Designing a nanobody against UPF0235 protein DD641_09255

The target is the bacterial UPF0235 protein DD641_09255.

Target sequence: MKKSDSSRSSKYPFLSSTEHGIILKLYIQPAASKNEIAGMHGGRLKIKLISLPVEGAANKLLIEFLAKTLDIKKRVITILHGMKAREKSVKIEGVSAEHLGDKLKNLLSV

Starting nanobody, numbered sequentially along the chain: EVQLVESGGGLVQAGGSLRLSCVASGIDIDRLEMAWYRQPPGNERDWVATIQGRRPYYADSVKGRFTVSRDNAKNTLYLQMNSLEPEDTATYYCWDFSSNIWGQGTLVTVSS

The predicted pose of the binder on its target:
Amino acid sequence: MKKSDSSRSSKYPFLSSTEHGIILKLYIQPAASKNEIAGMHGGRLKIKLISLPVEGAANKLLIEFLAKTLDIKKRVITILHGMKAREKSVKIEGVSAEHLGDKLKNLLSV
Amino acid sequence: EVQLVESGGGLVQAGGSLRLSCVASGIDIDRLEMAWYRQPPGNERDWVATIQGRRPYYADSVKGRFTVSRDNAKNTLYLQMNSLEPEDTATYYCWDFSSNIWGQGTLVTVSS
């Protein structure tokens, strides 16, 4: 019987599947001129945000940006780690790795 | 069609060195954001090193031992691995951010 490896279901290295959802590893750069996905930082997907140096504002904006950009509901996005840090991990529930991968492919294609 | 092909893996004793190569075709790697990952047996892929333009970044576990570099004339990404430890045993993959293409991997086994 073939064994399934959860890491094989994700093509992007910053996106991994778990039994409880999809994990995105992020690096947040605040005080940017616009909200955008801006490449990688140390194995994390770098996201620039137009955010004030107020802790809750950046997290709220991040969730809003991810929801809009990935075409998912805000309620399925949870910040697991890094609430007060630039290095953040978020969990996305109820959405397939294939859906997120397709959205990322379209966003990152040139 | 973009392709990445890793080579240079093998069996090496702890303390030894290896240099991995990742030859790209179908894409010019100059200034691209590319990375090395590794998958230890039975585990998930872990980030090892990234090069963005000429700027390298390293996981804490490999800092000071590994060096990522690029030779644009050969369209090749390198990973120089020094002071290897048994915990470095893994299949090593190169990856390109913009295309999201992975190589097929090259196995590195570090014996004690």
């Amino acid at each position: 019987m073939k064994k399934s490896d959860s890491s094989r279901s994700s093509k992007y290295p910053f996106l991994s599947s778990t039994e409880h959802g999809i994990i995105l590893k992020l690096y947040i750069q605040p005080a940017a001129s616009k909200n955008e996905i801006a490449g990688m930082h140390g194995g994390r997907l770098k996201i620039k945000l137009i955010s004030l140096p107020v802790e809750g504002a950046a997290n709220k904006l991040l969730i809003e940006f991810l929801a809009k950009t990935l075409d998912i509901k805000k309620r399925v996005i949870t910040i697991l780690h890094g609430m007060k840090a630039r290095e953040k991990s978020v969990k996305i529930e109820g959405v397939s790795a294939e859906h997120l991968g397709d959205k990322l492919k379209n966003l990152l294609s040139v | 069609e973009v392709q990445l092909v890793e080579s240079g893996g093998g069996l090496v004793q702890a303390g030894g060195s290896l240099r991995l190569s990742c030859v790209a075709s179908g894409i010019d790697i100059d200034r691209l954001e590319m990375a090395w990952y590794r998958q230890p047996p039975g585990n998930e892929r872990d980030w090892v090193a990234t090069i963005q333009g000429r700027r390298p970044y390293y996981a804490d576990s490999v800092k000071g031992r590994f060096t990522v570099s690029r030779d644009n004339a050969k369209n090749t990404l390198y990973l120089q691995m020094n002071s290897l430890e048994p915990e470095d045993t893994a299949t090593y993959y190169c990856w390109d951010f913009s295309s999201n293409i992975w190589g097929q991997g090259t196995l590195v086994t570090v014996s004690s």

Every structure and every effect on binding described here is a computer prediction, not a measurement.

1. The first mutant swaps F to Y at position 97, in the binder's CDR3, where the phenylalanine rests against the target's G39, M40, L45 and L108. The swap is predicted to be damaging, and the starting design remains the parent sequence. The mutant cannot be placed on the target with confidence, so there are no new contacts to read. Tyrosine adds only a hydroxyl, but among methionine and leucine side chains that group may find neither room nor a hydrogen-bond partner.

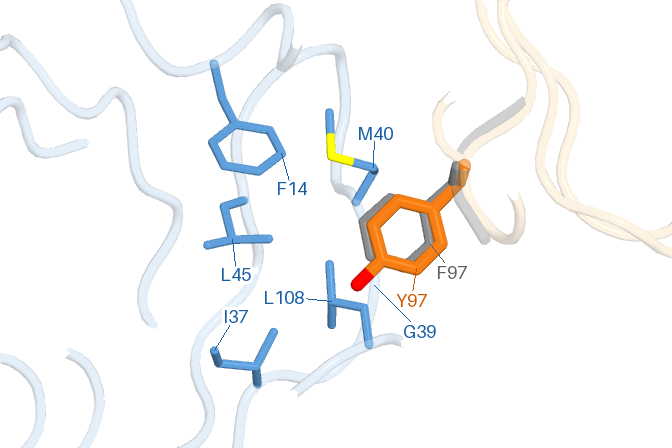
F to Y at position 97, overlaid on the parent's pose near target G39, M40, L45 and L108, with the old side chain gray, the new one orange and target residues blue. In every panel, a dashed line is a polar contact in that particular model; only those that persist from model to model count as bonds in the text.

2. In CDR2, the swap is Q to R at position 52, where the glutamine only grazes the target's M40. This is predicted to be damaging, so the parent keeps Q52. No reliable binding arrangement emerges. Arginine is longer and positively charged, and may sit poorly near the target's K46, though the glutamine's faint contact offers little to go on.

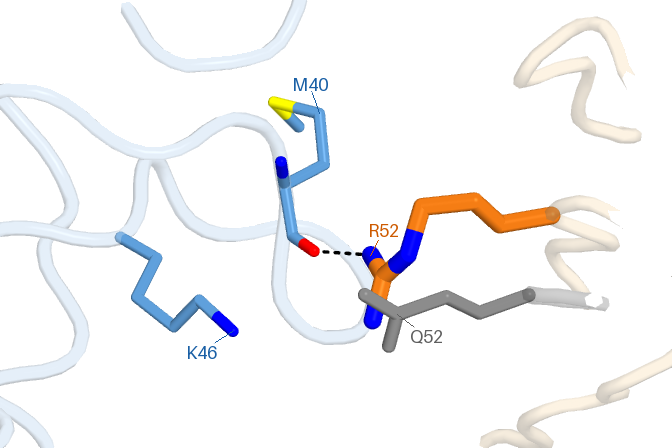
Q to R at position 52, with target M40 and K46.

3. This mutant reverses a charge in CDR1, with E to K at position 33. The glutamate lies against the target's G39 and M40 and hydrogen-bonds to the M40 backbone. The prediction is that the swap is severely damaging, and it is dropped. The mutant's position on the target is uncertain. A long, flexible, positively charged side chain is probably a poor match for a surface made of a glycine and a methionine.

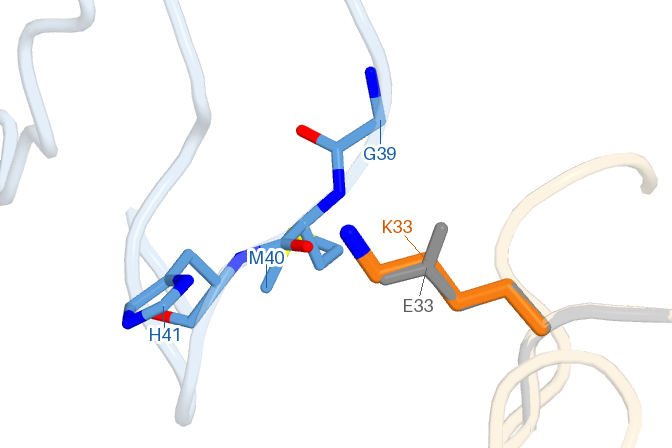
E to K at position 33, overlaid on the parent's pose beside target G39, M40 and H41.

4. Next comes F to W at position 97, replacing the CDR3 ring that touches the target's G39, M40, L45 and L108. Tryptophan is predicted to be very damaging, and F97 stays. No trustworthy complex is obtained. Since tyrosine also does harm, a reasonable inference is that the space fits a phenyl ring and has little to spare for a larger one.

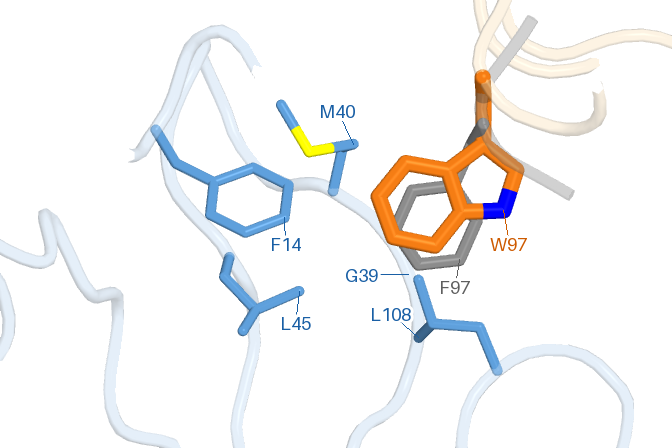
F to W at position 97, with target F14, G39, M40, L45 and L108.

5. Also in CDR3, this mutant carries W to D at position 95. The tryptophan contacts the target's P13 and M40, linking a loop near the N-terminus with a strand. Its replacement is predicted to be highly damaging and is not kept. The modelling settles on no dependable arrangement. Aspartate probably leaves a gap where the broad ring was, and it puts a charge between nonpolar groups that cannot compensate for the water it would shed.

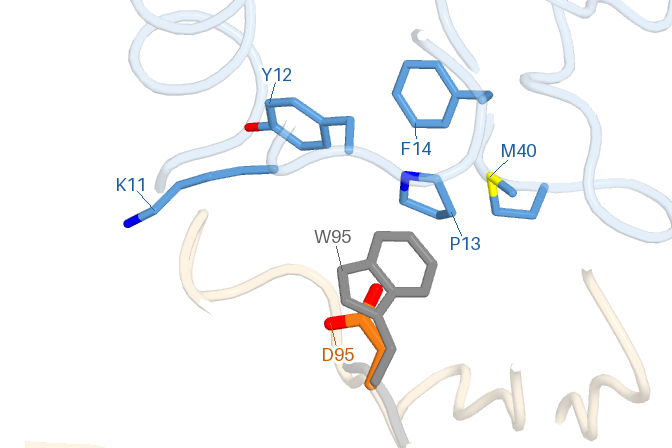
W to D at position 95, overlaid on the parent's pose with target K11, Y12, P13, F14 and M40.

6. Two CDR3 swaps come together: F to R at position 97 and S to Q at position 98. The phenylalanine sits on the target's G39, M40, L45 and L108, while the serine just brushes L108. The pair is predicted to be severely damaging, and neither is retained. The mutant lacks a credible placement on the target. A charged arginine in that greasy patch is a plausible cause, but the effects of the two swaps cannot be separated.

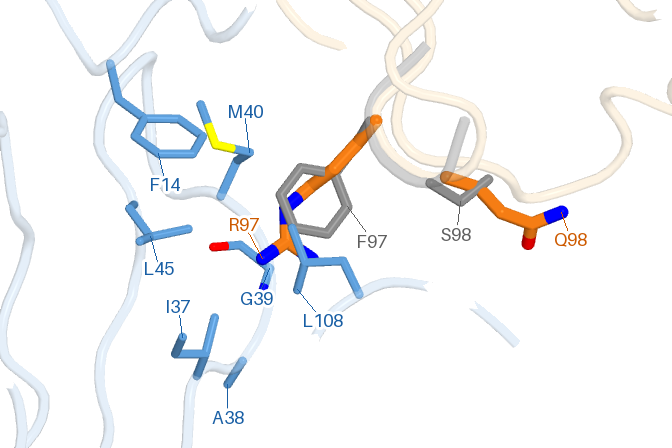
F to R at position 97 and S to Q at position 98, overlaid on the parent's pose near target G39, M40, L45 and L108.

7. Further along CDR3 is N to Y at position 100, where the asparagine leans on the target's Y12. The swap is predicted to be very damaging, leaving the parent unchanged. How this mutant would sit is unresolved. Two tyrosines can stack, but only if the geometry allows it, and here the ring may be too bulky to lie beside the target's loop.

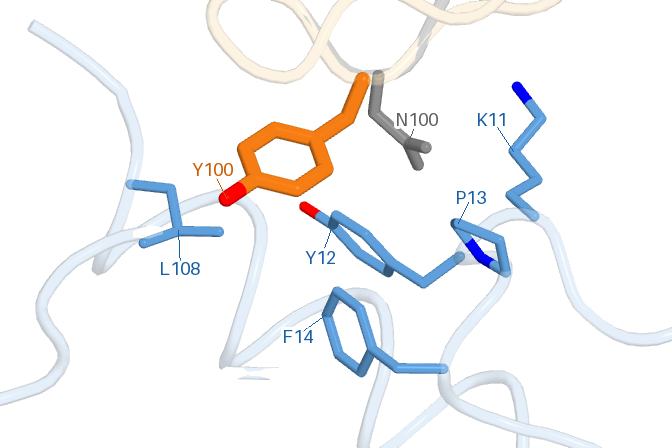
N to Y at position 100, overlaid on the parent's pose with target K11, Y12, P13, F14 and L108.

8. This mutant makes the swap E to I at position 33, replacing the CDR1 glutamate that touches the target's G39 and M40 and hydrogen-bonds to the M40 backbone. It is predicted to be strongly advantageous and becomes the parent sequence. I33 gives up the hydrogen bond but still lies against both residues. Elsewhere, the binder's Y57 gains contact with the target's G42, and the binder's W95 with the target's F14. The compact, branched side chain probably fits this spot well and lets the surrounding interface settle, without the cost of partly burying a charge.

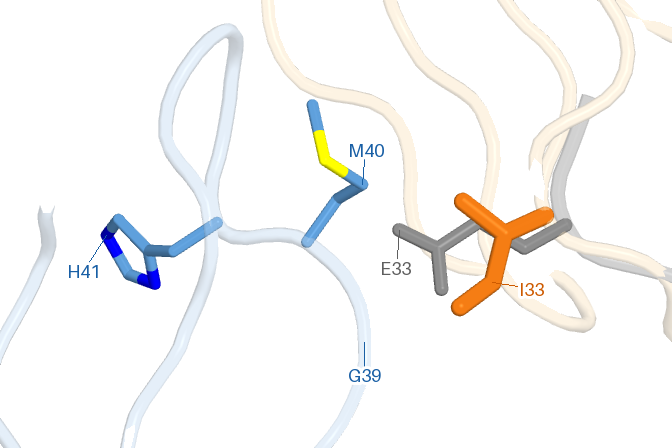
E to I at position 33, with target G39, M40 and H41.

9. In CDR2, the swap is R to T at position 54, a residue with no consistent contact with the target. Threonine is predicted to be tolerated, with essentially no change, and the parent keeps R54. T54 does not engage the target either, which probably explains the indifference. A contact between the binder's F97 and the target's F14 disappears at no apparent cost.

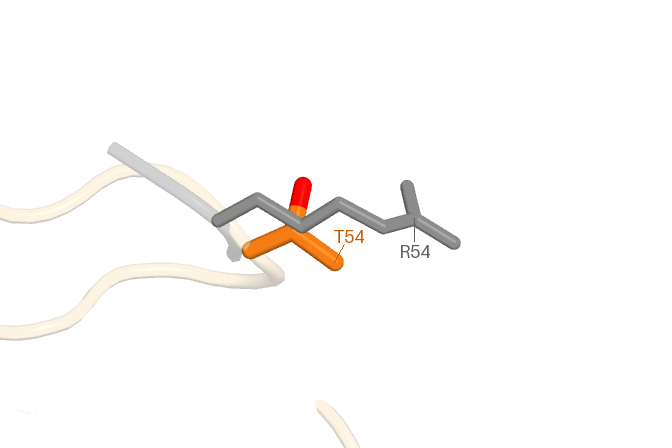
R to T at position 54, with no target residue near enough to be drawn.

10. Here the swap is N to H at position 100, replacing the CDR3 asparagine beside the target's Y12. Histidine is predicted to be severely damaging and is discarded. Yet H100 reaches more of the target, touching K11, Y12, K105 and L108. Meanwhile the hydrogen bond to the target's K11 backbone passes from the binder's framework residue W102 to its W95. That shift suggests the ring pushes the interface out of its preferred alignment, in keeping with tyrosine's result here. Touching more residues need not mean fitting better.

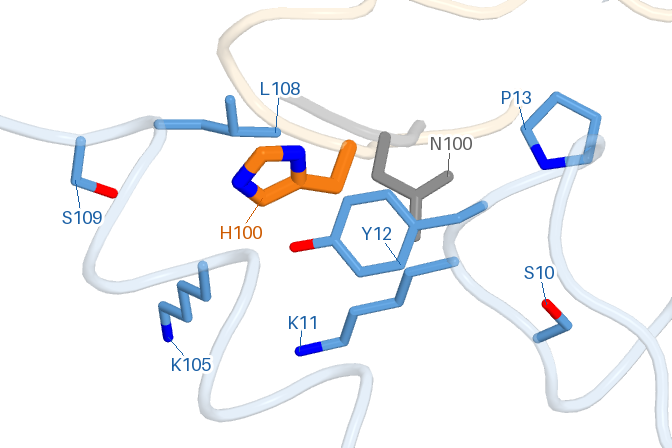
N to H at position 100, with target K11, Y12, K105 and L108 among the residues drawn.

11. Back in CDR1, the mutant has I to N at position 33, where the isoleucine covers the target's G39 and M40. The swap is predicted to be damaging, so I33 remains. N33 touches M40 but not G39, and the binder's W95 loses the target's F14. The polar amide, though similar in size, seems not to fill the site as isoleucine does.

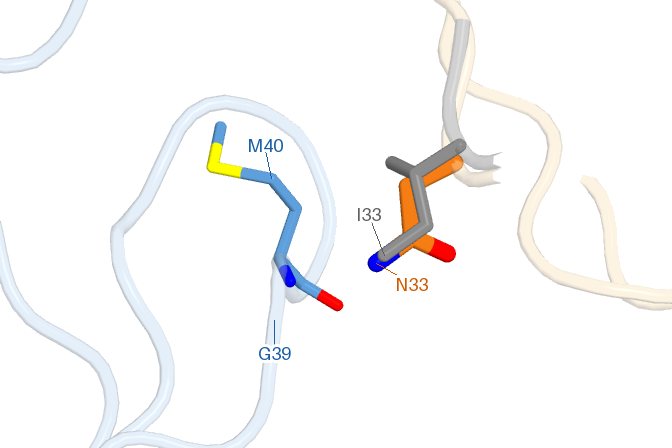
I to N at position 33, with target G39 and M40.

12. The swap I to L at position 33 exchanges the residue on the target's G39 and M40 for its isomer. The change is predicted to be very damaging and is not carried forward. L33 touches the same residues, although the binder's W95 again loses the target's F14. These contacts alone do not explain so large a drop. Isoleucine branches at the carbon next to the backbone and leucine one carbon further out, so shape probably matters more here than hydrophobicity alone.

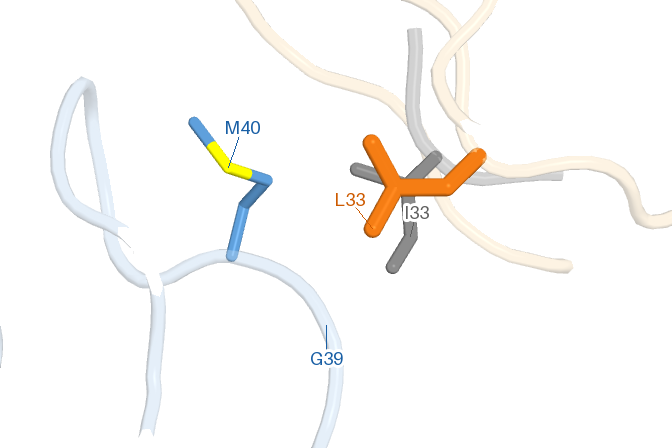
I to L at position 33, with target G39 and M40.

13. This mutant combines F to I at position 97 with N to Q at position 100. In the parent, F97 contacts the target's F14, G39, M40, L45 and L108, and N100 contacts its Y12. Together the swaps are predicted to be highly damaging, and both are dropped. No convincing complex is found. Isoleucine lacks the flat ring and glutamine holds its amide further out, so either swap, or both, could spoil the fit of CDR3.

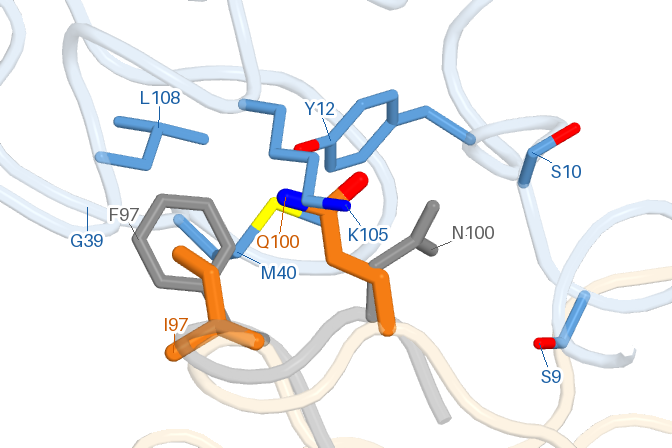
F to I at position 97 and N to Q at position 100, overlaid on the parent's pose near target Y12, G39, M40 and L108.

14. An aromatic ring enters CDR1 with I to F at position 33, replacing the side chain against the target's G39 and M40. This is predicted to be severely damaging, and the parent keeps isoleucine. The mutant's placement is too uncertain to yield contacts. The ring is probably too large for a site where even leucine's different shape is costly.

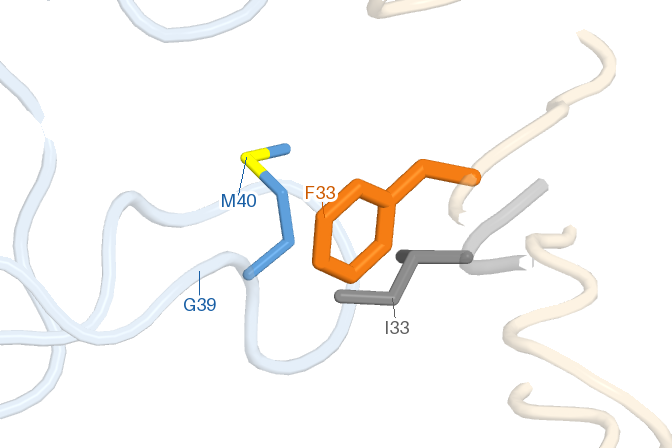
I to F at position 33, with target G39 and M40.

15. In CDR2, the swap is Y to D at position 57, where the tyrosine lies over the target's H41 and G42. Aspartate is predicted to be advantageous, and this mutant, carrying I33 and D57, becomes the parent sequence. D57 hydrogen-bonds to the target's G42 backbone, and the binder's Q52 gains a hydrogen bond to the target's M40 backbone, while the binder's F97 loses the target's F14. Glycine leaves its backbone accessible, so a short hydrogen-bond acceptor may suit this loop better than a ring does.

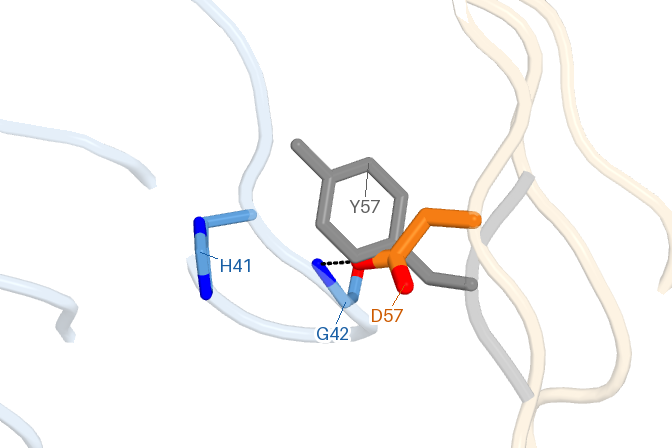
Y to D at position 57, with target H41 and G42.

16. This mutant pairs L to A at position 32, in CDR1, with P to I at position 56, in CDR2. Neither old residue makes lasting contact with the target. The combination is predicted to be advantageous, and both swaps join the parent sequence. A32 and I56 also stay clear of the target, but their neighbours engage more: the binder's Q52 hydrogen-bonds to the target's A38 backbone, R55 hydrogen-bonds to the target's H41, and D57 nestles against the target's G42. The effect is probably indirect, through loop shape. Removing a proline frees the backbone and shortening a leucine makes room, but neither swap can be credited alone.

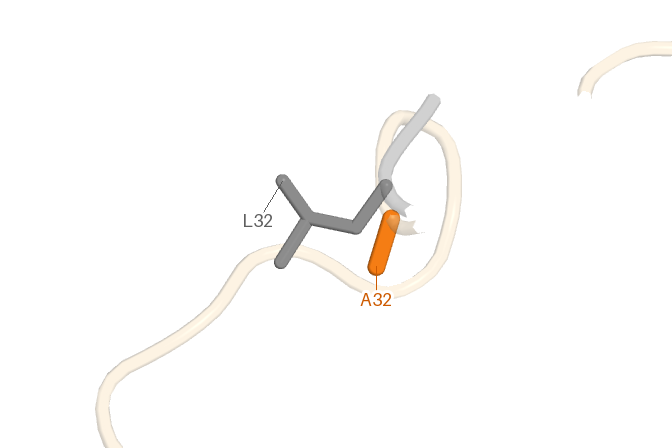
L to A at position 32, with no target residue near enough to be drawn.

The best design overall is mutant 16, which differs from the start by A32, I33, I56 and D57. It is predicted to bind far better than the starting nanobody, and its interface is modelled with confidence.

Final sequence: EVQLVESGGGLVQAGGSLRLSCVASGIDIDRAIMAWYRQPPGNERDWVATIQGRRIDYADSVKGRFTVSRDNAKNTLYLQMNSLEPEDTATYYCWDFSSNIWGQGTLVTVSS

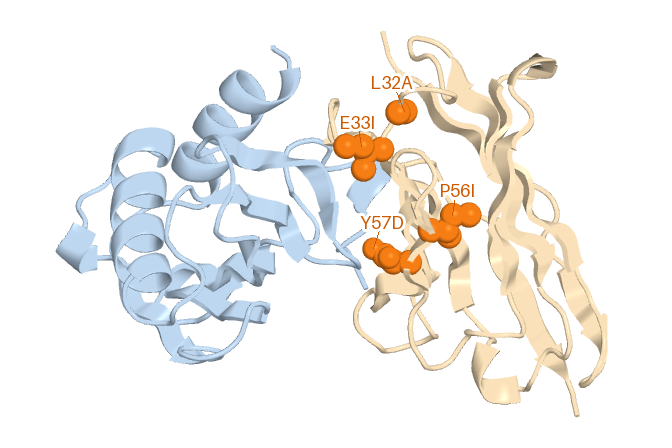
The final complex, with the target pale blue, the binder pale orange and the side chains that differ from the start as orange spheres.

The predictions favor a closely fitted nonpolar core around the target's M40 and P13. Binder position 33 does best with isoleucine against M40. Position 95 calls for a broad ring such as tryptophan, spanning the target's P13, F14 and M40, and position 97 for phenylalanine against its G39, M40, L45 and L108. Framework aromatics, none of them varied here, complete the surface: Y37 and W102 meet the target's P13, and W47 covers its G42 and G43.

Around that core, the predictions favor modest polar side chains that hydrogen-bond to the target's backbone. In the final model, the binder's Q52 bonds to A38 and M40, its T50 and D57 to G42, and its N100 to S9 and S10. The binder's W102 adds a bond to the target's K11 backbone, and its R55 one to the target's H41. Away from the contact surface, position 54 accepts threonine, and A32 with I56 is favored as a pair.

The swaps to avoid, by these predictions, are larger rings at 97, rings at 100, aspartate at 95, arginine at 52, and charged, bulky or differently shaped residues at 33, even leucine.